Researcher: The target is a protein-tyrosine-phosphatase from Chloroflexota: MAQRPIRVLFVCTGNICRSPMAEAILRHKVAQLGLDGVIEVDSAGTDSWHVGERPHRGTIRELQRRGVPVPDHRARALTADDLRTFDYILTMDLDNLNAVRSLVRRTGANIEPRPILEFLDDPNAPMEVPDPYYERNFDEVYDLLDKAIDGFLETLIRTHRLTPRRS

The starting nanobody, numbered sequentially along its chain, is: QVKLQESGGGLVQPGESLTLSCAVSVRLSDFTSLGWYRQAPGKQREMVASIFSGGRAEYLDSVKGRFTVSRDNTKNTVKLQMNSLKPEDTAIYYCNANTLAPGGAVGYWGQGTQVTVSS

Predicted structure:
């Protein structure tokens, strides 16, 4: 009998740029490894400004350019229920991390959020994913997330003793 | 109850400065972000400046280098220093505070203060 899937949540501020991009990238890699249904992915934001919006046009365009399926996702705010539902909560910058930690403290949840860029195999790597909403650098953000998500996925496979499909 | 009260708006000439102030009825550390939005007649409301709990600030491109957002945690105030004002800065300016509550994100808004830069 199949066990409960491993649930991963990416968190940024508005849930229209960085976290939907990260969601799409991981979901795509999971499918390529035959781990869909084993690993489930979602994203959320720490702010309400964009709630109900589709991913930013720049995020959509960059995913399409890379051949990564665009998620059927609308921006939503992180809730206390997410802290009980997800096994991994991955943040984009320090402000996201601090916001989630504050919610953890107020609710007494038993989960620790982690910066996604901790999973880069590069001691000189940046600690924060830049916000392309203001800087328009969606290609740079994609490359950074793609590398970090490879490291995260490798960690999931090892930690949970997963068996990726070989093609 | 969270209350936000703006002050400091007014009529100025191009190139002049104004300081907007926002009095917040609770501790600023209760919020994930604090900042200023503006809305000109017939336009969508837009973020002008935000300051996050860690001290990082973000700015609308057109005001970067001219406006500075700051906070005073002791006095529970958020300020927007607006230098080199231009006619296109004319708008109602709103103080905004956001928190991530158990049910989701919650935003609080002031009543707005008018800033008019003569053309």
């Amino acid at each position: 009998m199949a066990q409960r899937p491993i649930r991963v949540l990416f968190v940024c501020t508005g849930n229209i740029c960085r976290s939907p991009m990260a969601e799409a990238i991981l979901r795509h890699k999971v499918a390529q490894l035959g781990l869909d249904g084993v690993i489930e992915v979602d994203s959320a934001g720490t702010d309400s400004w964009h709630v109900g919006e589709r991913p930013h046009r720049g995020t959509i365009r960059e995913l399409q350019r890379r051949g990564v399926p665009v998620p059927d996702h609308r921006a939503r705010a992180l809730t206390a229920d997410d802290l009980r539902t997800f096994d991994y909560i991955l943040t984009m910058d320090l402000d996201n991390l601090n916001a989630v930690r504050s919610l953890v403290r107020r609710t007494g949840a038993n989960i620790e959020p982690r910066p996604i860029l901790e999973f880069l195999d590069d001691p000189n790597a940046p600690m924060e994913v830049p916000d392309p909403y203001y800087e328009r650098n969606f290609d740079e953000v994609y490359d950074l997330l793609d590398k970090a998500i490879d490291g995260f996925l490798e960690t999931l496979i090892r930690t949970h003793r997963l068996t990726p499909r070989r093609s | 109850q969270v209350k936000l009260q703006e002050s400091g708006g007014g009529l100025v000439q191009p190139g002049e400065s104004l300081t907007l102030s926002c009095a917040v009825s609770v501790r600023l550390s209760d919020f994930t972000s604090l900042g200023w939005y503006r809305q000109a007649p017939g336009k969508q409301r837009e973020m002008v400046a935000s300051i996050f709990s860690g001290g990082r600030a973000e700015y609308l491109d057109s005001v970067k280098g001219r406006f500075t957002v700051s906070r005073d945690n002791t006095k529970n105030t958020v300020k927007l220093q607006m230098n080199s004002l231009k006619p296109e800065d004319t708008a109602i300016y709103y103080c905004n505070a956001n928190t991530l509550a158990p049910g989701g994100a919650v935003g609080y808004w002031g009543q707005g203060t008018q800033v008019t830069v003569s053309s």

Where does it sit?

Modeller: Every structure and outcome here is computed, and none is measured. CDR3 lies against target Thr46 to Ser48, Leu78, Ala80 and a helical stretch including Ala99, Leu103 and Arg106. CDR2 meets target Asp93 and Asp95, while the framework reaches target Trp49 and Tyr134. Each step edits the incumbent, the best nanobody so far.

Researcher: What comes of leucine in place of Gly54 and phenylalanine in place of Leu100?

Modeller: Predicted affinity is far lower. Binder Leu100 nestles among target Thr46, Leu78, Ala99 and Leu103, with a backbone hydrogen bond to target Arg106, while binder Gly54 grazes target Asp95. The variant has no reliable placement. Crowding is plausible, but either edit could be responsible.

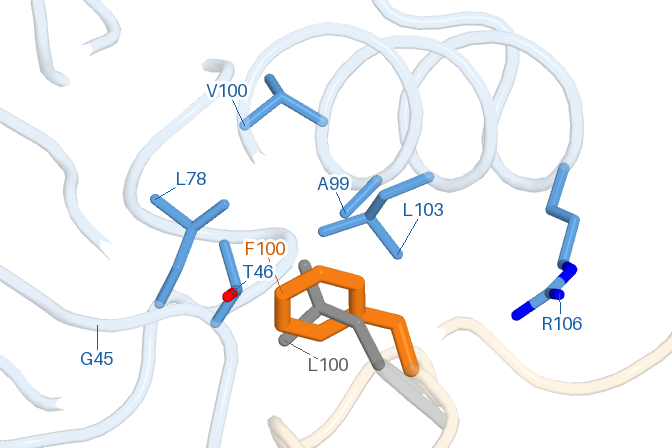
Phenylalanine in place of Leu100 near target Thr46, Leu78 and Leu103, with the old side chain gray, the new orange and the target blue. Each close-up shows one of several predicted models, with close polar atoms joined by dashes; some don't hold up in repeat predictions, and the text doesn't count them.

Researcher: And asparagine in place of Phe52, tyrosine in place of Pro102 and alanine in place of Gly103?

Modeller: Together they are predicted to be severely damaging. Binder Phe52 rests on target Asp95, and binder Pro102 on target Leu103 and Thr107, with binder Gly103 skimming target Thr79. No convincing complex emerges afterwards, perhaps because the CDR3 turn cannot accommodate the added bulk.

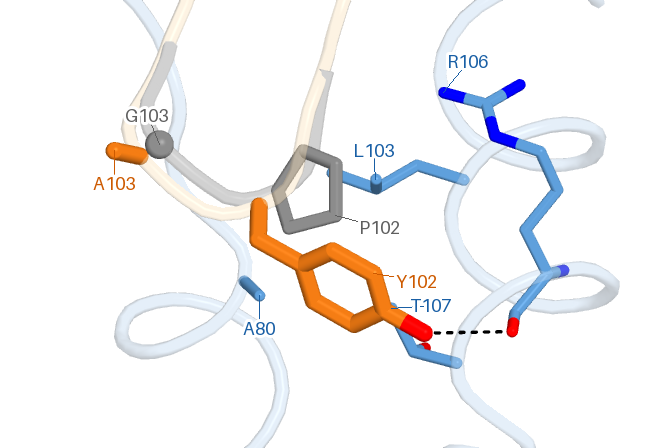
Tyrosine in place of Pro102 and alanine in place of Gly103, near target Ala80, Leu103 and Thr107.

Researcher: What about lysine in place of Phe52 and arginine in place of Thr99?

Modeller: Predicted affinity increases, and both edits carry forward. The lysine only brushes target Asp95, though its charge may suit that acidic patch. The arginine lies against target Arg106 despite their shared charge. Elsewhere, binder Asp30 gains a hydrogen bond to target Ser102 and a salt bridge to target Arg105, while binder Arg56 loses its bridge to target Asp93. The benefit may be partly indirect.

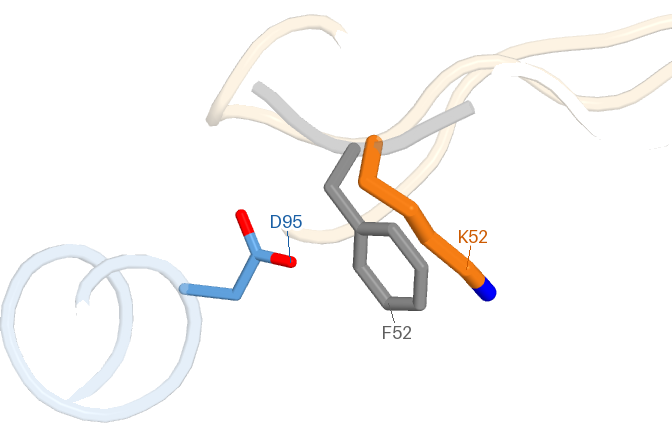
Lysine in place of Phe52, beside target Asp95.

Researcher: Threonine in place of Ser29, threonine in place of Leu100 and valine in place of Pro102?

Modeller: This is expected to be a much weaker binder than the incumbent. Its position on the target becomes uncertain. Small, polar threonine may fill the leucine's largely hydrophobic niche poorly, though this step does not isolate that edit.

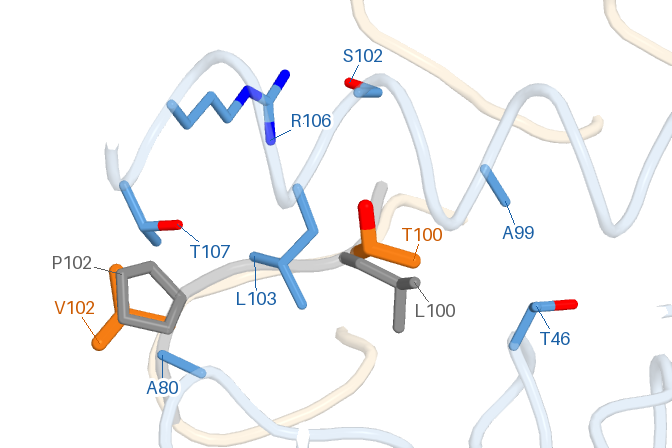
Threonine in place of Leu100 and valine in place of Pro102, near target Thr46, Ala80 and Leu103.

Researcher: How about tryptophan in place of Leu100 and leucine in place of Ala105?

Modeller: The pair is computed to be strongly unfavorable. Binder Ala105 fits against target Asp47 and Ser48, and both edits enlarge side chains that are already in contact. That suggests overfilling, but there is no dependable structure to inspect.

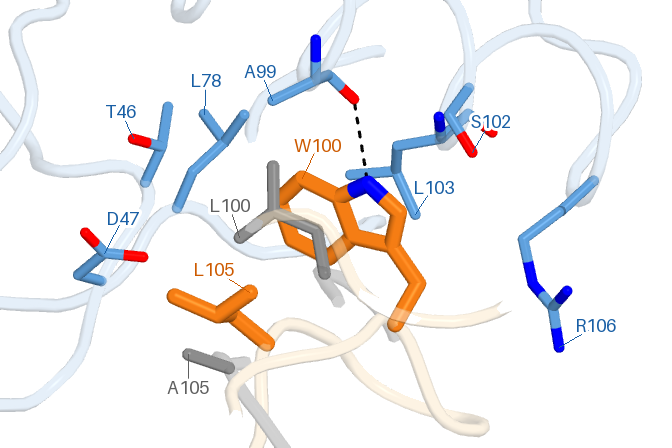
Tryptophan in place of Leu100 and leucine in place of Ala105, near target Asp47, Leu78 and Leu103.

Researcher: Glycine in place of Arg27, with serine in place of Gly104?

Modeller: Predicted affinity decreases sharply. Although a positive charge near target Arg105 is removed, the nanobody finds no clear seat. Binder Gly104 only skims target Ala77 to Thr79, so contacts explain little. The loop may need glycine's backbone freedom.

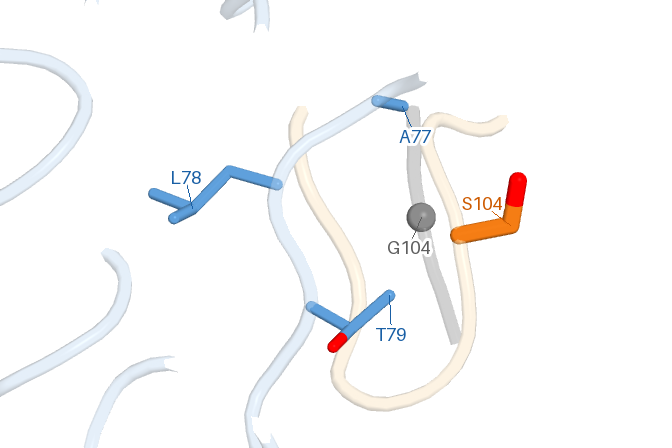
Serine in place of Gly104, beside target Ala77, Leu78 and Thr79.

Researcher: What of serine in place of Thr32 and serine in place of Gly54?

Modeller: They are predicted to be advantageous and join the incumbent. Binder Ser32 eases off target Ala99. Binder Ser54 keeps the backbone hydrogen bond to target Asp95, adds another through its hydroxyl, and touches target Leu94. Neighboring binder Ser53 gains a hydrogen bond to target Asn98. This richer polar network plausibly helps.

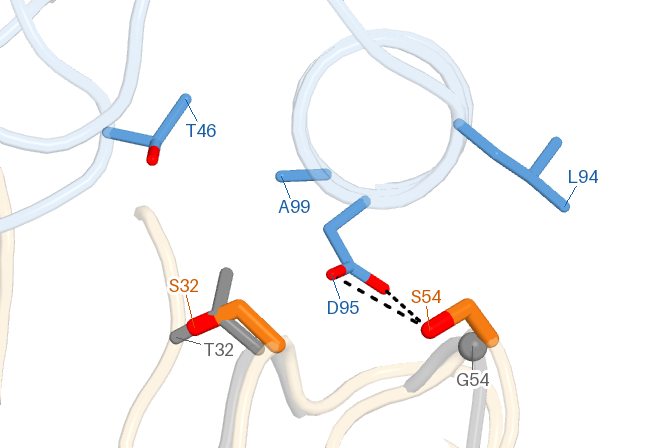
Serine in place of both Gly54 and Thr32, with target Leu94, Asp95 and Ala99.

Researcher: Tyrosine in place of Asp30 and asparagine in place of Ala105?

Modeller: Predicted affinity is much lower. Tyrosine cannot reproduce the aspartate's salt bridge to target Arg105, and asparagine may crowd target Asp47 and Ser48. With no trustworthy arrangement, the cause remains open.

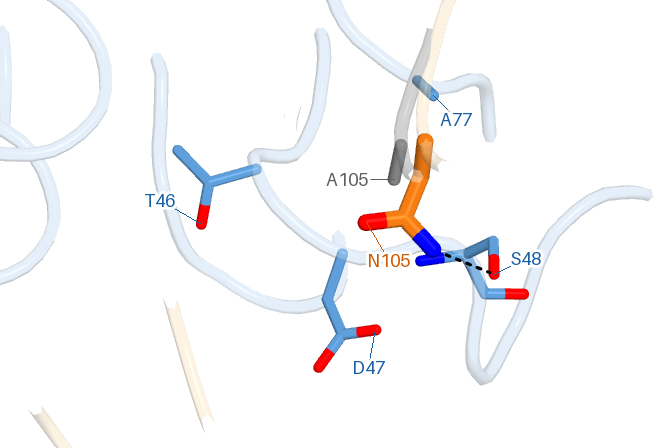
Asparagine in place of Ala105, near target Asp47 and Ser48.

Researcher: And glutamate in place of Ala101 with valine in place of Pro102?

Modeller: This is expected to be a stronger binder, and it becomes the incumbent. Where alanine made only glancing contact, glutamate forms a salt bridge with target Arg106. Valine preserves the backbone hydrogen bond to target Ala80 and also leans on that residue. Its acceptance here suggests that the threonines were the trouble in the earlier step with valine.

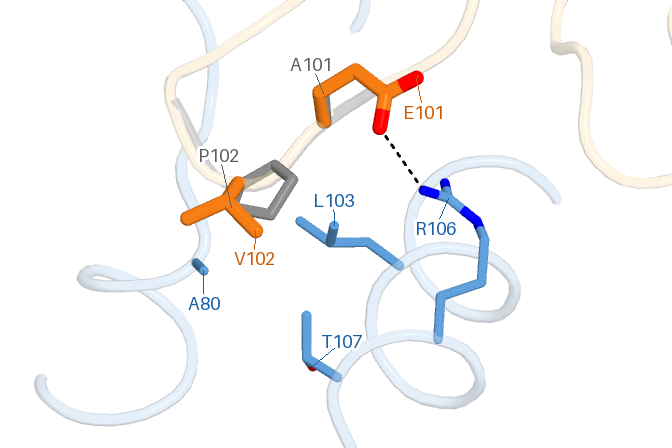
Valine in place of Pro102 and glutamate in place of Ala101, near target Ala80 and Arg106.

Researcher: Phenylalanine in place of Glu101 and histidine in place of Gly103?

Modeller: That is computed to be highly unfavorable. The salt bridge to target Arg106 disappears, and neither ring makes substantial contact in return. Binder Asp30 also loses its hydrogen bonds to target Ser102. Uncompensated loss of polar contacts is a likely explanation.

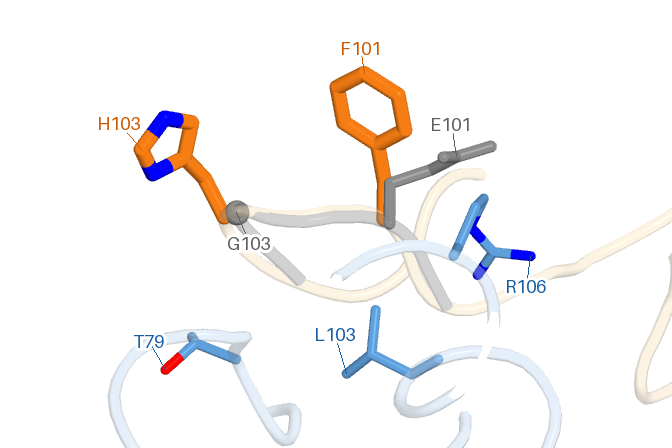
Phenylalanine in place of Glu101 and histidine in place of Gly103, near target Thr79 and Arg106.

Researcher: How do isoleucine in place of Lys52 and isoleucine in place of Ser53 fare?

Modeller: Predicted affinity decreases greatly. Both isoleucines touch target Asp95, and the second also meets target Leu94 and Asn98. However, the hydroxyl bonds of binder Ser53 vanish, and binder Ser54 loses its bonds to target Asp95. Hydrophobic contact seems a poor substitute on this polar patch.

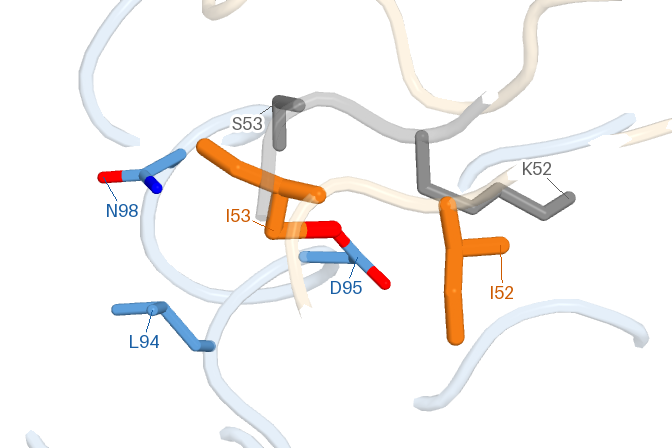
Isoleucine in place of both Ser53 and Lys52, with target Leu94, Asp95 and Asn98.

Researcher: Leucine in place of Arg99, plus tryptophan in place of Leu100?

Modeller: A far weaker binder is expected. Both original residues engage target Arg106, and the variant cannot be placed with confidence. The indole may again be too large for the niche beside target Leu78 and Leu103.

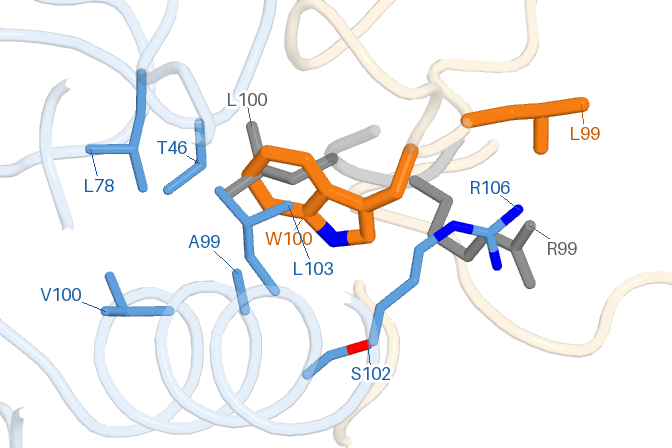
Tryptophan in place of Leu100 and leucine in place of Arg99, near target Leu78, Leu103 and Arg106.

Researcher: What about tryptophan in place of Arg99 and tryptophan in place of Glu101?

Modeller: These are predicted to be very damaging. Two bulky rings replace the residues that lie against and pair with target Arg106, leaving no credible complex. Lost charge pairing and crowding could both contribute.

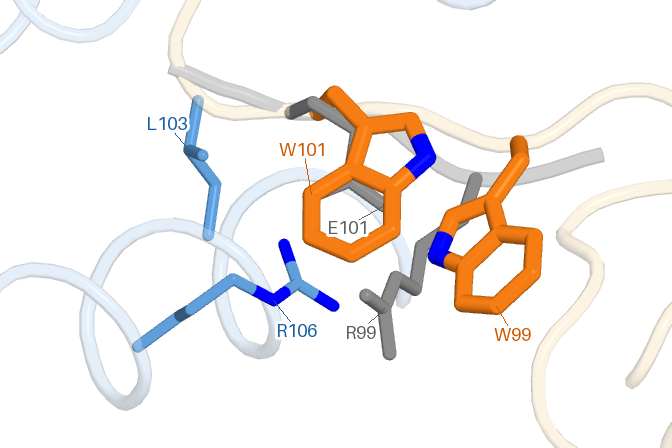
Tryptophan in place of both Glu101 and Arg99, near target Leu103 and Arg106.

Researcher: Glutamate in place of Asp30, lysine in place of Glu101 and asparagine in place of Gly103?

Modeller: Predicted affinity is far lower. The new geometry is unresolved, but lysine would put a positive charge where an acid pairs with target Arg106. Repulsion is a reasonable guess, although the longer acid or the lost glycine may matter too.

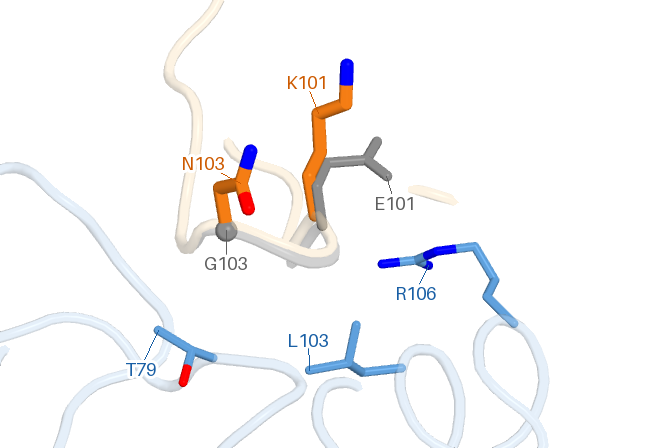
Lysine in place of Glu101 and asparagine in place of Gly103, near target Thr79 and Arg106.

Researcher: And histidine in place of Ser53, threonine in place of Ser54 and proline in place of Val102?

Modeller: Predicted affinity is higher, so all three are kept. Histidine hydrogen-bonds to target Asn98 and, through the backbone, to target Asp95. Threonine retains serine's bonds and adds packing against that aspartate, while proline keeps the backbone link to target Ala80. Binder Ser29 also gains a backbone bond to target Asn98. CDR2 may benefit from filling more space while staying polar, though no single edit can take the credit.

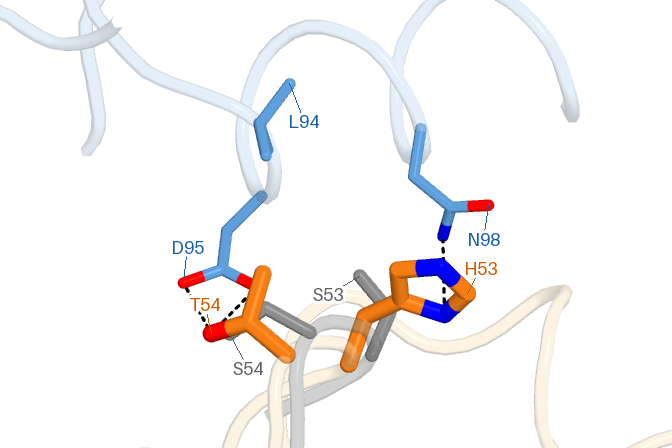
Histidine in place of Ser53 and threonine in place of Ser54, with target Leu94, Asp95 and Asn98.

Researcher: Serine in place of His53, asparagine in place of Glu58 and serine in place of Arg99?

Modeller: The combination is computed to be unfavorable. Binder Ser53 scarcely reaches target Asp95 and Asn98, the asparagine lacks glutamate's hydrogen bond to target Tyr134, and binder Ser99 hardly meets target Arg106. Shorter side chains appear to loosen several patches at once.

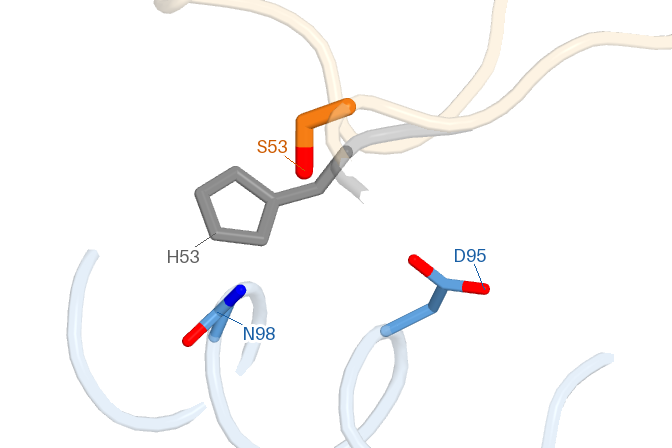
Serine in place of His53, beside target Asp95 and Asn98.

Researcher: What follows from glycine in place of Arg56 and serine in place of Ala105?

Modeller: Predicted affinity decreases. Serine adds a hydrogen bond to the backbone of target Thr46, but glycine gives up salt bridges to target Asp95 and Glu128, and nearby CDR2 packing slackens. The losses seem to outweigh the gain.

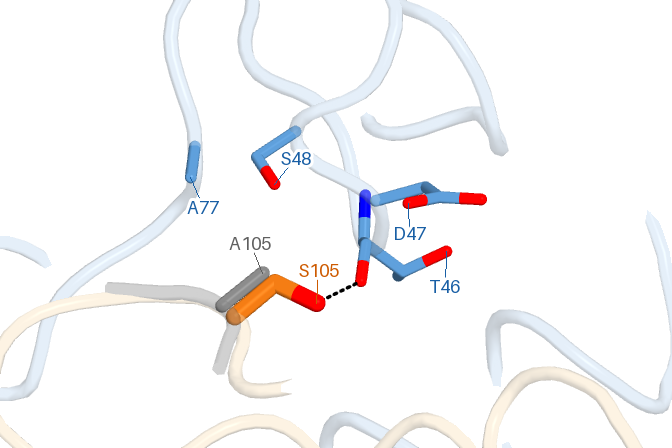
Serine in place of Ala105, near target Thr46, Asp47 and Ser48.

Researcher: Tyrosine in place of Lys52 and leucine in place of Pro102?

Modeller: This is expected to be a weaker binder. Tyrosine still rests on target Asp95, and leucine keeps the backbone bond to target Ala80 while adding packing. The contacts do not explain the decline, though losing a positive charge near the aspartate might.

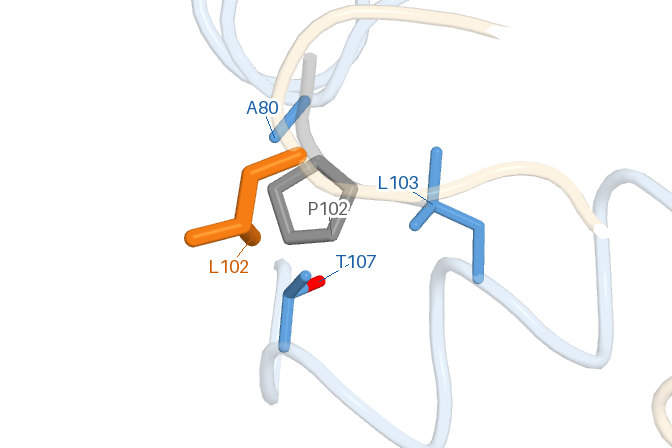
Leucine in place of Pro102, near target Ala80, Leu103 and Thr107.

Researcher: Which design is best overall?

Modeller: The incumbent carrying Ser32, Lys52, His53, Thr54, Arg99 and Glu101, whose predicted affinity is far higher than at the start, with a confidently modelled interface: QVKLQESGGGLVQPGESLTLSCAVSVRLSDFSSLGWYRQAPGKQREMVASIKHTGRAEYLDSVKGRFTVSRDNTKNTVKLQMNSLKPEDTAIYYCNANRLEPGGAVGYWGQGTQVTVSS

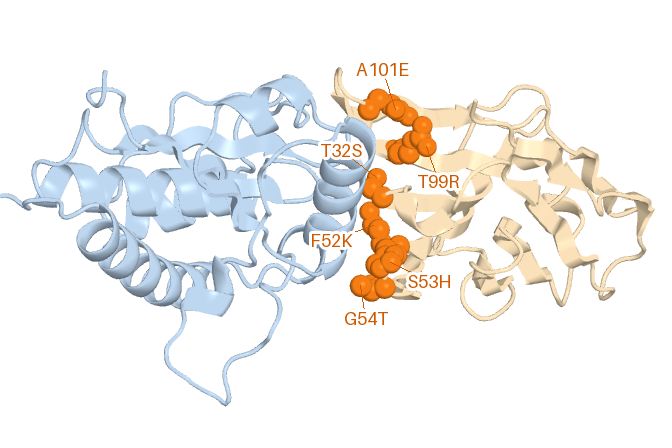
The whole final complex, with the target pale blue, the binder pale orange and side chains that differ from the start as orange spheres.

Researcher: So what does this target want from a binder?

Modeller: Because the edits come in groups, each preference is an inference. In CDR3, the predictions favor a medium hydrophobic side chain, binder Leu100, among target Thr46, Leu78, Ala99 and Leu103. They accept proline or valine at binder position 102, bonded through the backbone to target Ala80, followed by small residues at 103 to 105.

Around that core, they favor complementary charges: binder Asp30 and Glu101 facing target Arg105 and Arg106, and binder Lys52 and Arg56 near target Asp95. Hydrogen-bonding side chains suit binder positions 53, 54 and 58, opposite target Asn98, Asp95 and Tyr134. They argue against aromatic residues or threonine at binder position 100, added bulk at 103 to 105, removal of the salt bridges to target Arg105 and Arg106, and trading CDR2's polar contacts for purely hydrophobic ones.